Interviewer: The binder covers a surface made mostly of two strands near the C-terminus of CsgB, a curli production assembly protein from Pseudomonas taeanensis.

The target sequence: MRTGIATALLALCELAAPLSAADLADNFDLAVGGGWSALAQAWQGGQRAYVIQHGSAQQAQLSQQGRGSLALIVQAGAEQEAAILQQGEQQMAAISQFGYGNAASISQVGADNRALIVQSGTANGARIEQAGDGLSSGIRQFGNGQNVLVRQYR

The starting minibinder, 70 residues long: MKKFKFYDEDGDLIAEVELTLGDGYIEIEQYAKDEDDDDKEKLLFRLRYSNDDDDDEELKIEYNVKYKEE

Modelled complex:
Amino acid sequence: MRTGIATALLALCELAAPLSAADLADNFDLAVGGGWSALAQAWQGGQRAYVIQHGSAQQAQLSQQGRGSLALIVQAGAEQEAAILQQGEQQMAAISQFGYGNAASISQVGADNRALIVQSGTANGARIEQAGDGLSSGIRQFGNGQNVLVRQYR
Amino acid sequence: MKKFKFYDEDGDLIAEVELTLGDGYIEIEQYAKDEDDDDKEKLLFRLRYSNDDDDDEELKIEYNVKYKEE
């Protein structure tokens, strides 16, 4: 199968059509384990980072060290902050923020780790720290003023 | 604020959760790969919290590991 996915490198900074935050968030909300599998199959190797921002005063930071990792940040609304730090191999991280003033960060060290943060609402904070191999963590917040920190070692 | 620590069968710390309650819904899930099948994941724990205007707070924990609330 010679799919068009092989050209994902050229679309890294220039998606053919902007994906809405709701579309991506719905996919991750519906299939945390399944969504990761589908996303990994669509991605064809190499280091990949995607940032999709709609609205105002959105901030996104990405840092990837190593190889084979995928990072996705989708922000819709205003005054939201997201950060992904990946060190190692085959890390997969996604942050989806919908609303106002939400903050999220993911830090992954090791190999084959997966992290997902979904925030909907106002002034929610979330942080996932993973250190190990084959770890999978998810945080979903729907509301206001919630703060969650998850550290996963194995 | 609520704090939880999760441990494996050897007593080693495998995960920590800190959360500050607000209004609405929180779900936290952690998985590890199934030792018999690398394509499958096994749930380690799932924390669910909900708080509604007129309803009592509800925090539920599903787990396949040991945990301690601090």

How do they meet?

Designer: The binder's second and third strands pair with those target strands through backbone hydrogen bonds. All structures and outcomes here are predictions, with no measured affinities behind them.

Interviewer: In the opening trial, if A15V, I26V, E27D and L44F are the only differences from the start, does predicted binding stay the same?

Designer: No, it falls sharply, and no reliable pose emerges. In the third strand, Ile26 rests against target Gln146 and Val148, and Glu27 forms a salt bridge with target Arg140. Shortening them may weaken that hold, but no single mutation can be blamed.

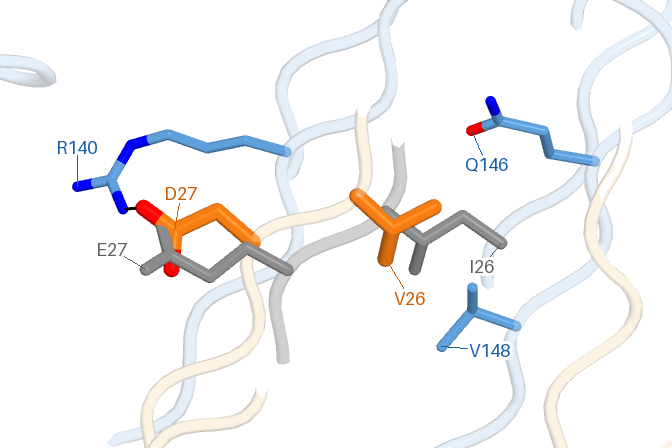
E27D and I26V near target Arg140, Gln146 and Val148, with old side chains gray, new ones orange and target residues blue. These views use one predicted model apiece and draw its polar contacts as dashes; some don't hold up in repeat predictions, and the text doesn't count them.

Interviewer: Does A15S raise, lower or preserve predicted binding?

Designer: It raises it. In the second strand, Ala15 only grazes the target, whereas serine hydrogen-bonds to the backbone of target Arg151, plausibly explaining the gain. This becomes the working design.

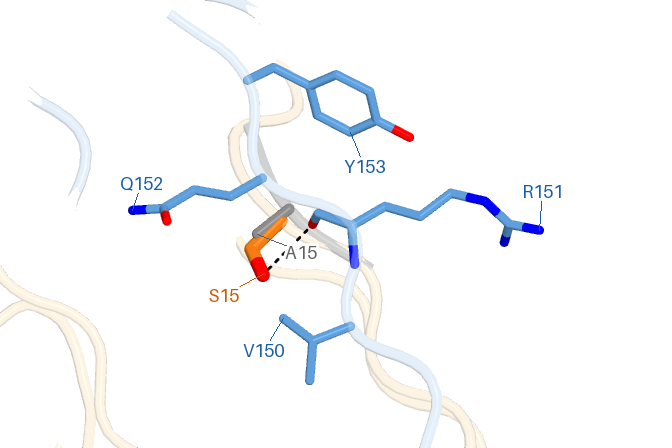
A15S beside target Val150, Arg151, Gln152 and Tyr153.

Interviewer: Do T20E, D23E and Q30N undermine what the working design does well?

Designer: No, they are predicted to build on it, and all carry forward. Binder positions 20 and 23 keep their backbone bonds. Asn30, in the third strand, still hydrogen-bonds to target Ser137 but no longer packs against it, and binder Ser15 loses its bond. These contacts don't explain the improvement.

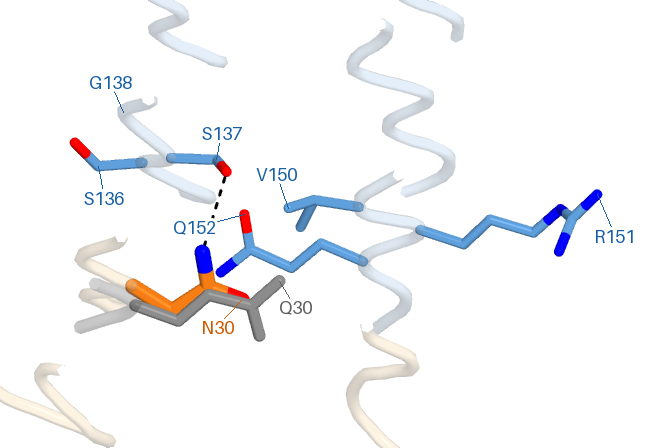
Q30N near target Ser137, Val150 and Gln152.

Interviewer: With E20A, G24W and Y31F, which way does predicted binding move?

Designer: Steeply downward, leaving no dependable pose. Binder Glu20 and Tyr31 pair with the target's backbone, while Gly24 occupies a loop near target Gly143. Tryptophan may crowd that loop or restrict its turn, though this trial can't isolate it.

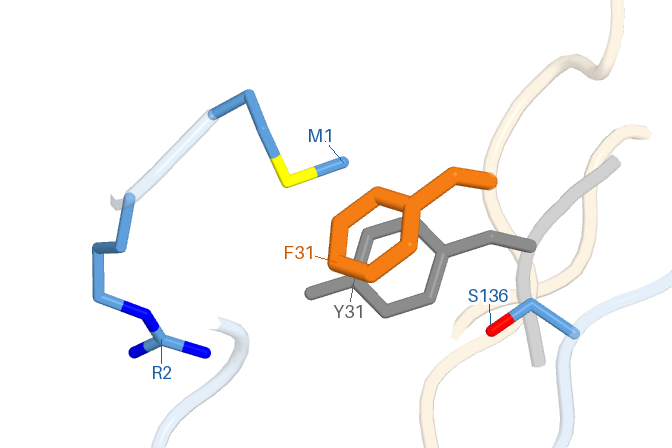
Y31F near target Met1, Arg2 and Ser136, with the variant laid onto the earlier pose.

Interviewer: Does A32M give the target a stronger partner?

Designer: No, a roughly equivalent one by prediction. Third-strand Ala32 hardly reaches the target. Methionine settles against target Leu135 and Arg154 without evident benefit, so alanine stays.

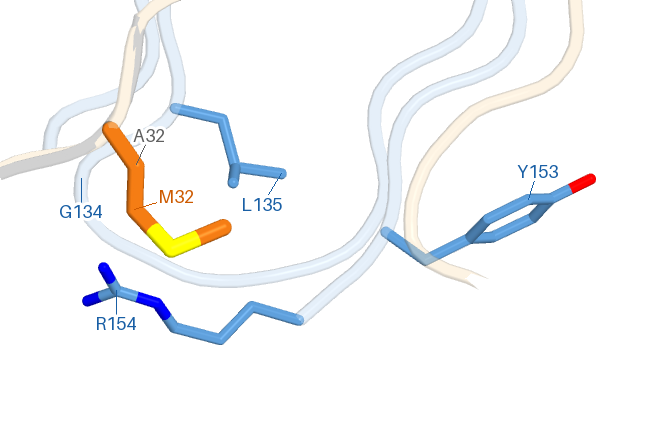
A32M beside target Gly134, Leu135 and Arg154.

Interviewer: Is it correct that a variant with E16F, I28V, Y31F and E41R outperforms the working design?

Designer: Correct, it is predicted to, and becomes the working design. In the fourth strand, Glu41's salt bridge with target Arg114 gives way to one between Arg41 and target Asp112. The arginine also hydrogen-bonds to target Ser136 and the backbone of Asp112, Gly134 and Leu135, which may outweigh the like charge of Arg114. Binder Phe31 adds packing on target Leu30 and Ala31. Meanwhile, binder Phe16 gives up a salt bridge with target Arg151, and Val28 packs less than isoleucine. The credit belongs to the group.

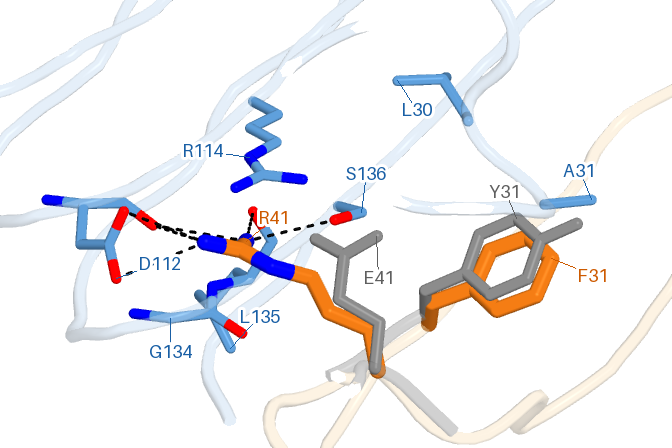
Y31F and E41R among target Leu30, Ala31, Asp112, Arg114 and Ser136.

Interviewer: If only L13F, E29A and K33L change, does predicted binding hold?

Designer: No, it drops greatly and the pose shifts. The third strand loses salt bridges from Glu29 to target Arg140 and from Lys33 to target Asp112, since neither replacement is charged. Phe13, in a binder loop, also loses leucine's packing on target Tyr153. Any of these may contribute.

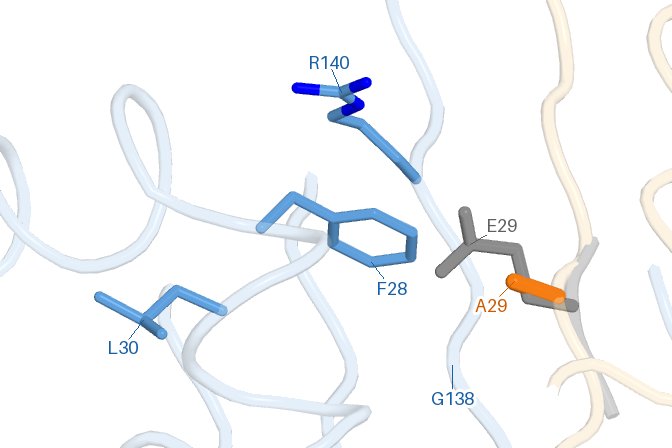
E29A near target Gly138 and Arg140.

Interviewer: Do E27R, N30L and L44F raise, lower or preserve predicted binding?

Designer: They lower it considerably. Binder Arg27 puts a positive charge beside target Arg140, where glutamate offers attraction, and binder Leu30 cannot keep asparagine's hydrogen bond to target Ser137. Both are plausible costs. Phe44, in the fourth strand, finds no lasting contact.

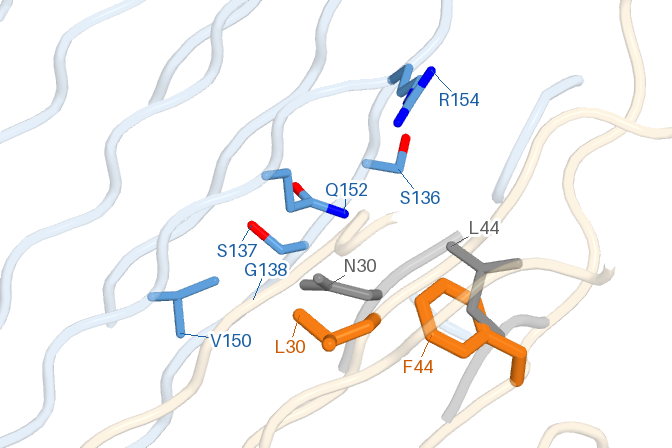
N30L and L44F with target Ser137, Gln152 and Arg154.

Interviewer: Do L13A, F16R, A32P and R46D undermine the working design?

Designer: Yes, severely in the prediction, which yields no trustworthy pose. Alanine shortens the side chain resting on target Tyr153, binder Arg16 would lie near positive target Arg151, and proline may distort the third strand. The cause remains unresolved.

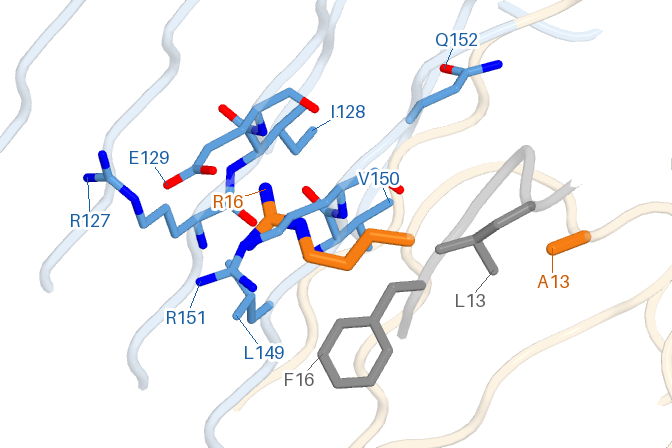
F16R and L13A with target Leu149, Val150 and Arg151, the variant laid onto the earlier pose.

Interviewer: For N30I, what is the direction of any predicted change?

Designer: Downward, by a lot. Isoleucine packs against target Val150 but gives up asparagine's hydrogen bond to target Ser137 and its contact with Gln152. Together with the leucine variant, this lone mutation suggests the site prefers a polar side chain.

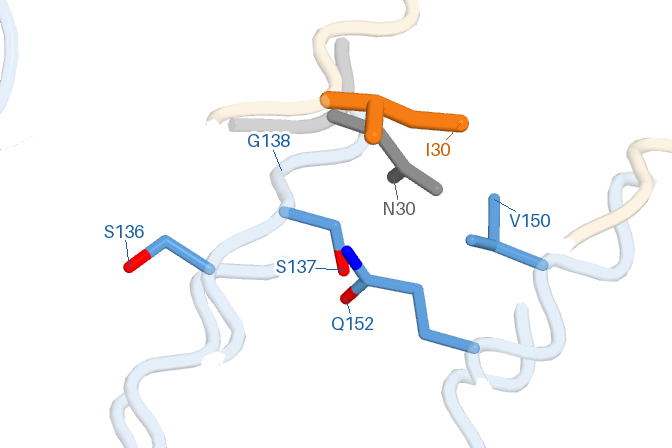
N30I among target Ser137, Val150 and Gln152.

Interviewer: Could you check whether E23D makes a stronger partner?

Designer: It makes a comparable one, as modelled. The shorter loop residue loses a side-chain hydrogen bond to target Asn144 but keeps its backbone bonds to Asn144 and Gln146, which seem to matter more. Glutamate stays.

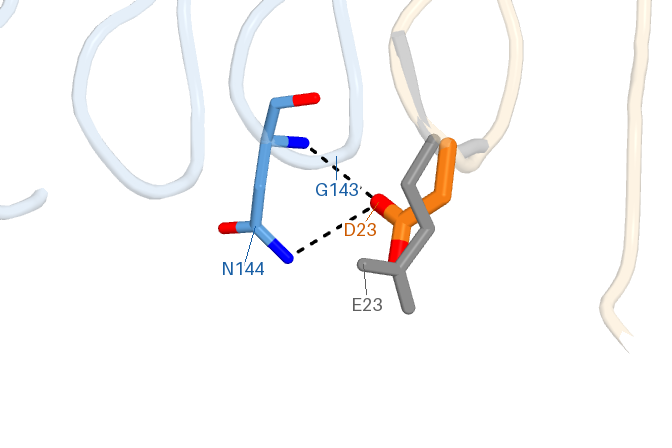
E23D beside target Gly143 and Asn144.

Interviewer: Is it correct that D8Q, L21M, E29D and R41K together outperform the working design?

Designer: Incorrect, they are predicted to underperform badly. Binder Lys41 keeps the positive charge near target Arg114 but loses arginine's hydrogen bonds and salt bridge, so charge alone seems insufficient. Gln8, in a binder loop, forfeits aspartate's salt bridge with target Arg154, while binder Asp29 still reaches target Arg140. The losses can't be weighed separately.

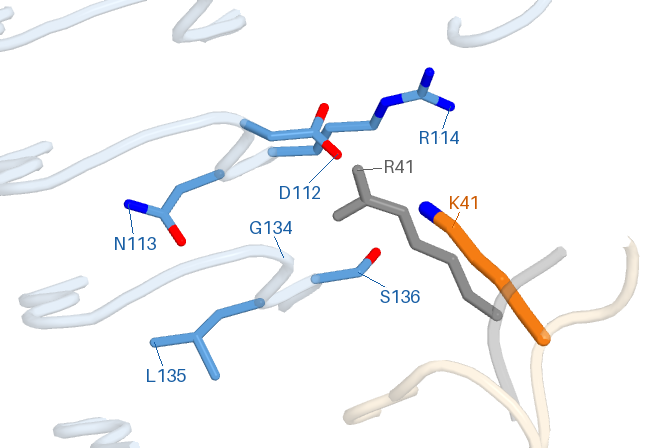
R41K among target Asp112, Arg114, Gly134, Leu135 and Ser136.

Interviewer: If I14H is the only difference, does predicted binding remain the same?

Designer: No, it decreases steeply. This second-strand position keeps its backbone bond to target Tyr153, but histidine loses isoleucine's packing on target Arg154. A nonpolar side chain probably suits that arginine's hydrocarbon stem better.

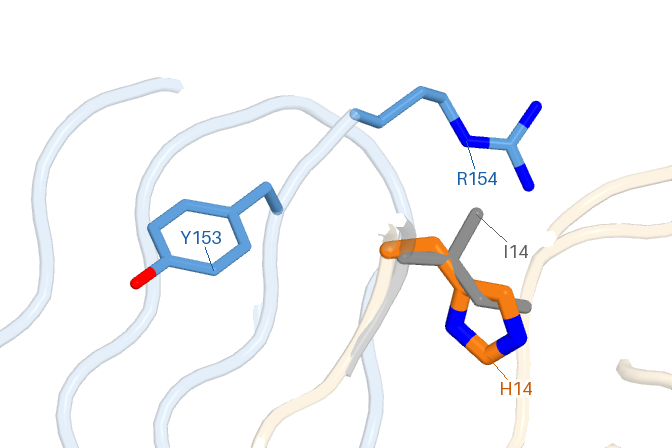
I14H beside target Tyr153 and Arg154.

Interviewer: Do D12E, E18Q and I26V raise, lower or preserve predicted binding?

Designer: They roughly preserve it and aren't adopted. Binder position 12 has little contact either way, and Gln18 keeps the backbone bond to target Leu149. Binder Val26 loses packing on target Val148, perhaps offset by binder Val28 settling against target Val150.

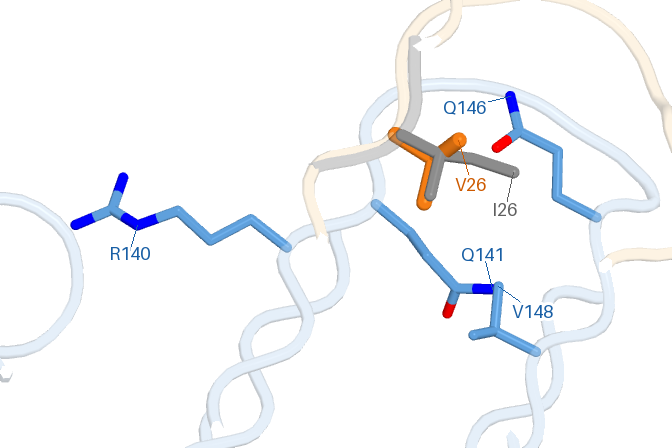
I26V near target Gln146 and Val148.

Interviewer: Do S15M, N30W and R41K undermine what already works?

Designer: Yes, predicted binding falls far, with no credible pose. Tryptophan may be too bulky for the site beside target Ser137, and lysine lacks arginine's broad hydrogen-bonding head. Methionine also adds bulk near target Gln152. Their separate effects are unknown.

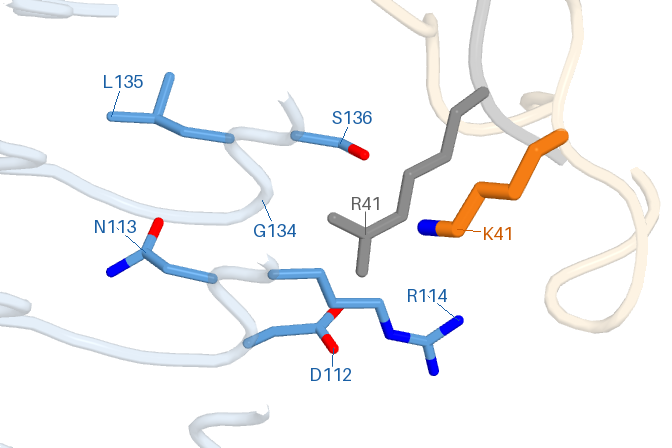
R41K near target Asp112, Arg114 and Ser136.

Interviewer: With K2L, E20P and L21P, which way does predicted binding go?

Designer: Sharply down, without a convincing pose. Binder Lys2 has no stable target contact, but Glu20 pairs with the backbone of target Asn147. Proline has no amide hydrogen to donate, so consecutive prolines may disrupt the second strand's end and the following loop.

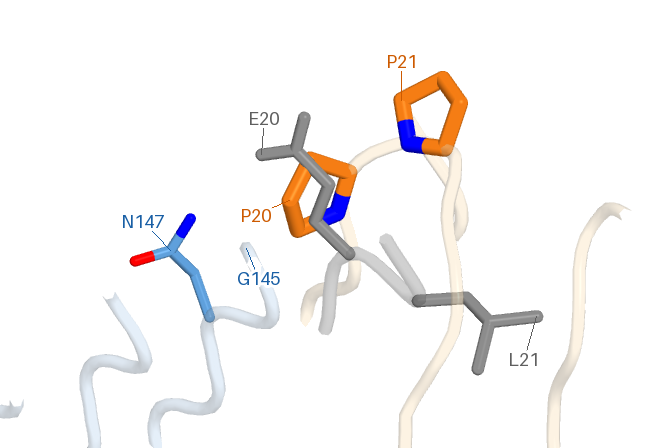
E20P and L21P near target Gly145 and Asn147, with the variant laid onto the earlier pose.

Interviewer: Which design is best overall?

Designer: The one carrying A15S, E16F, T20E, D23E, I28V, Q30N, Y31F and E41R. Its modelled interface is confident, and it is predicted to bind far better than the start.

Its sequence: MKKFKFYDEDGDLISFVELELGEGYIEVENFAKDEDDDDKRKLLFRLRYSNDDDDDEELKIEYNVKYKEE

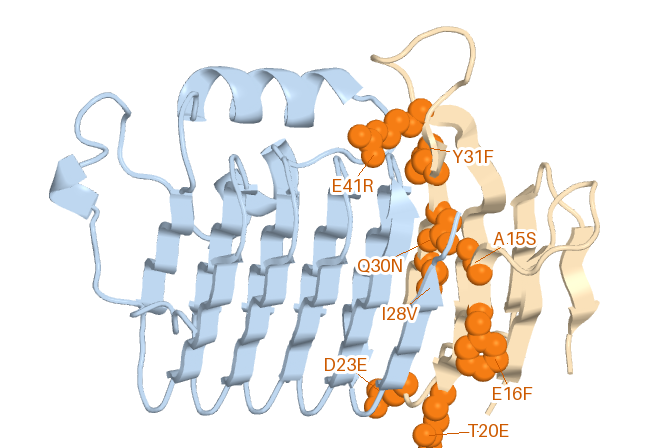
The final complex, with the target pale blue, the binder pale orange and side chains differing from the start as orange spheres.

Interviewer: What does this target want from a binder?

Designer: The predictions favor unbroken backbone pairing along both target strands. Single mutations give the clearest guidance: a nonpolar isoleucine at binder position 14 against target Arg154, a compact polar residue at 30 for target Ser137, and serine over alanine at 15.

Grouped mutations point, less firmly, to acidic residues at binder positions 27 and 29 facing target Arg140, aspartate at 8 for target Arg154, and Lys33 and Arg41 for target Asp112. Binder Leu13 and Phe31 supply packing on target Tyr153 and on target Leu30 and Ala31, respectively. The predictions argue against histidine at binder position 14, hydrophobic residues at 30, lysine at 41, positive charge at 27 and prolines in the pairing strands.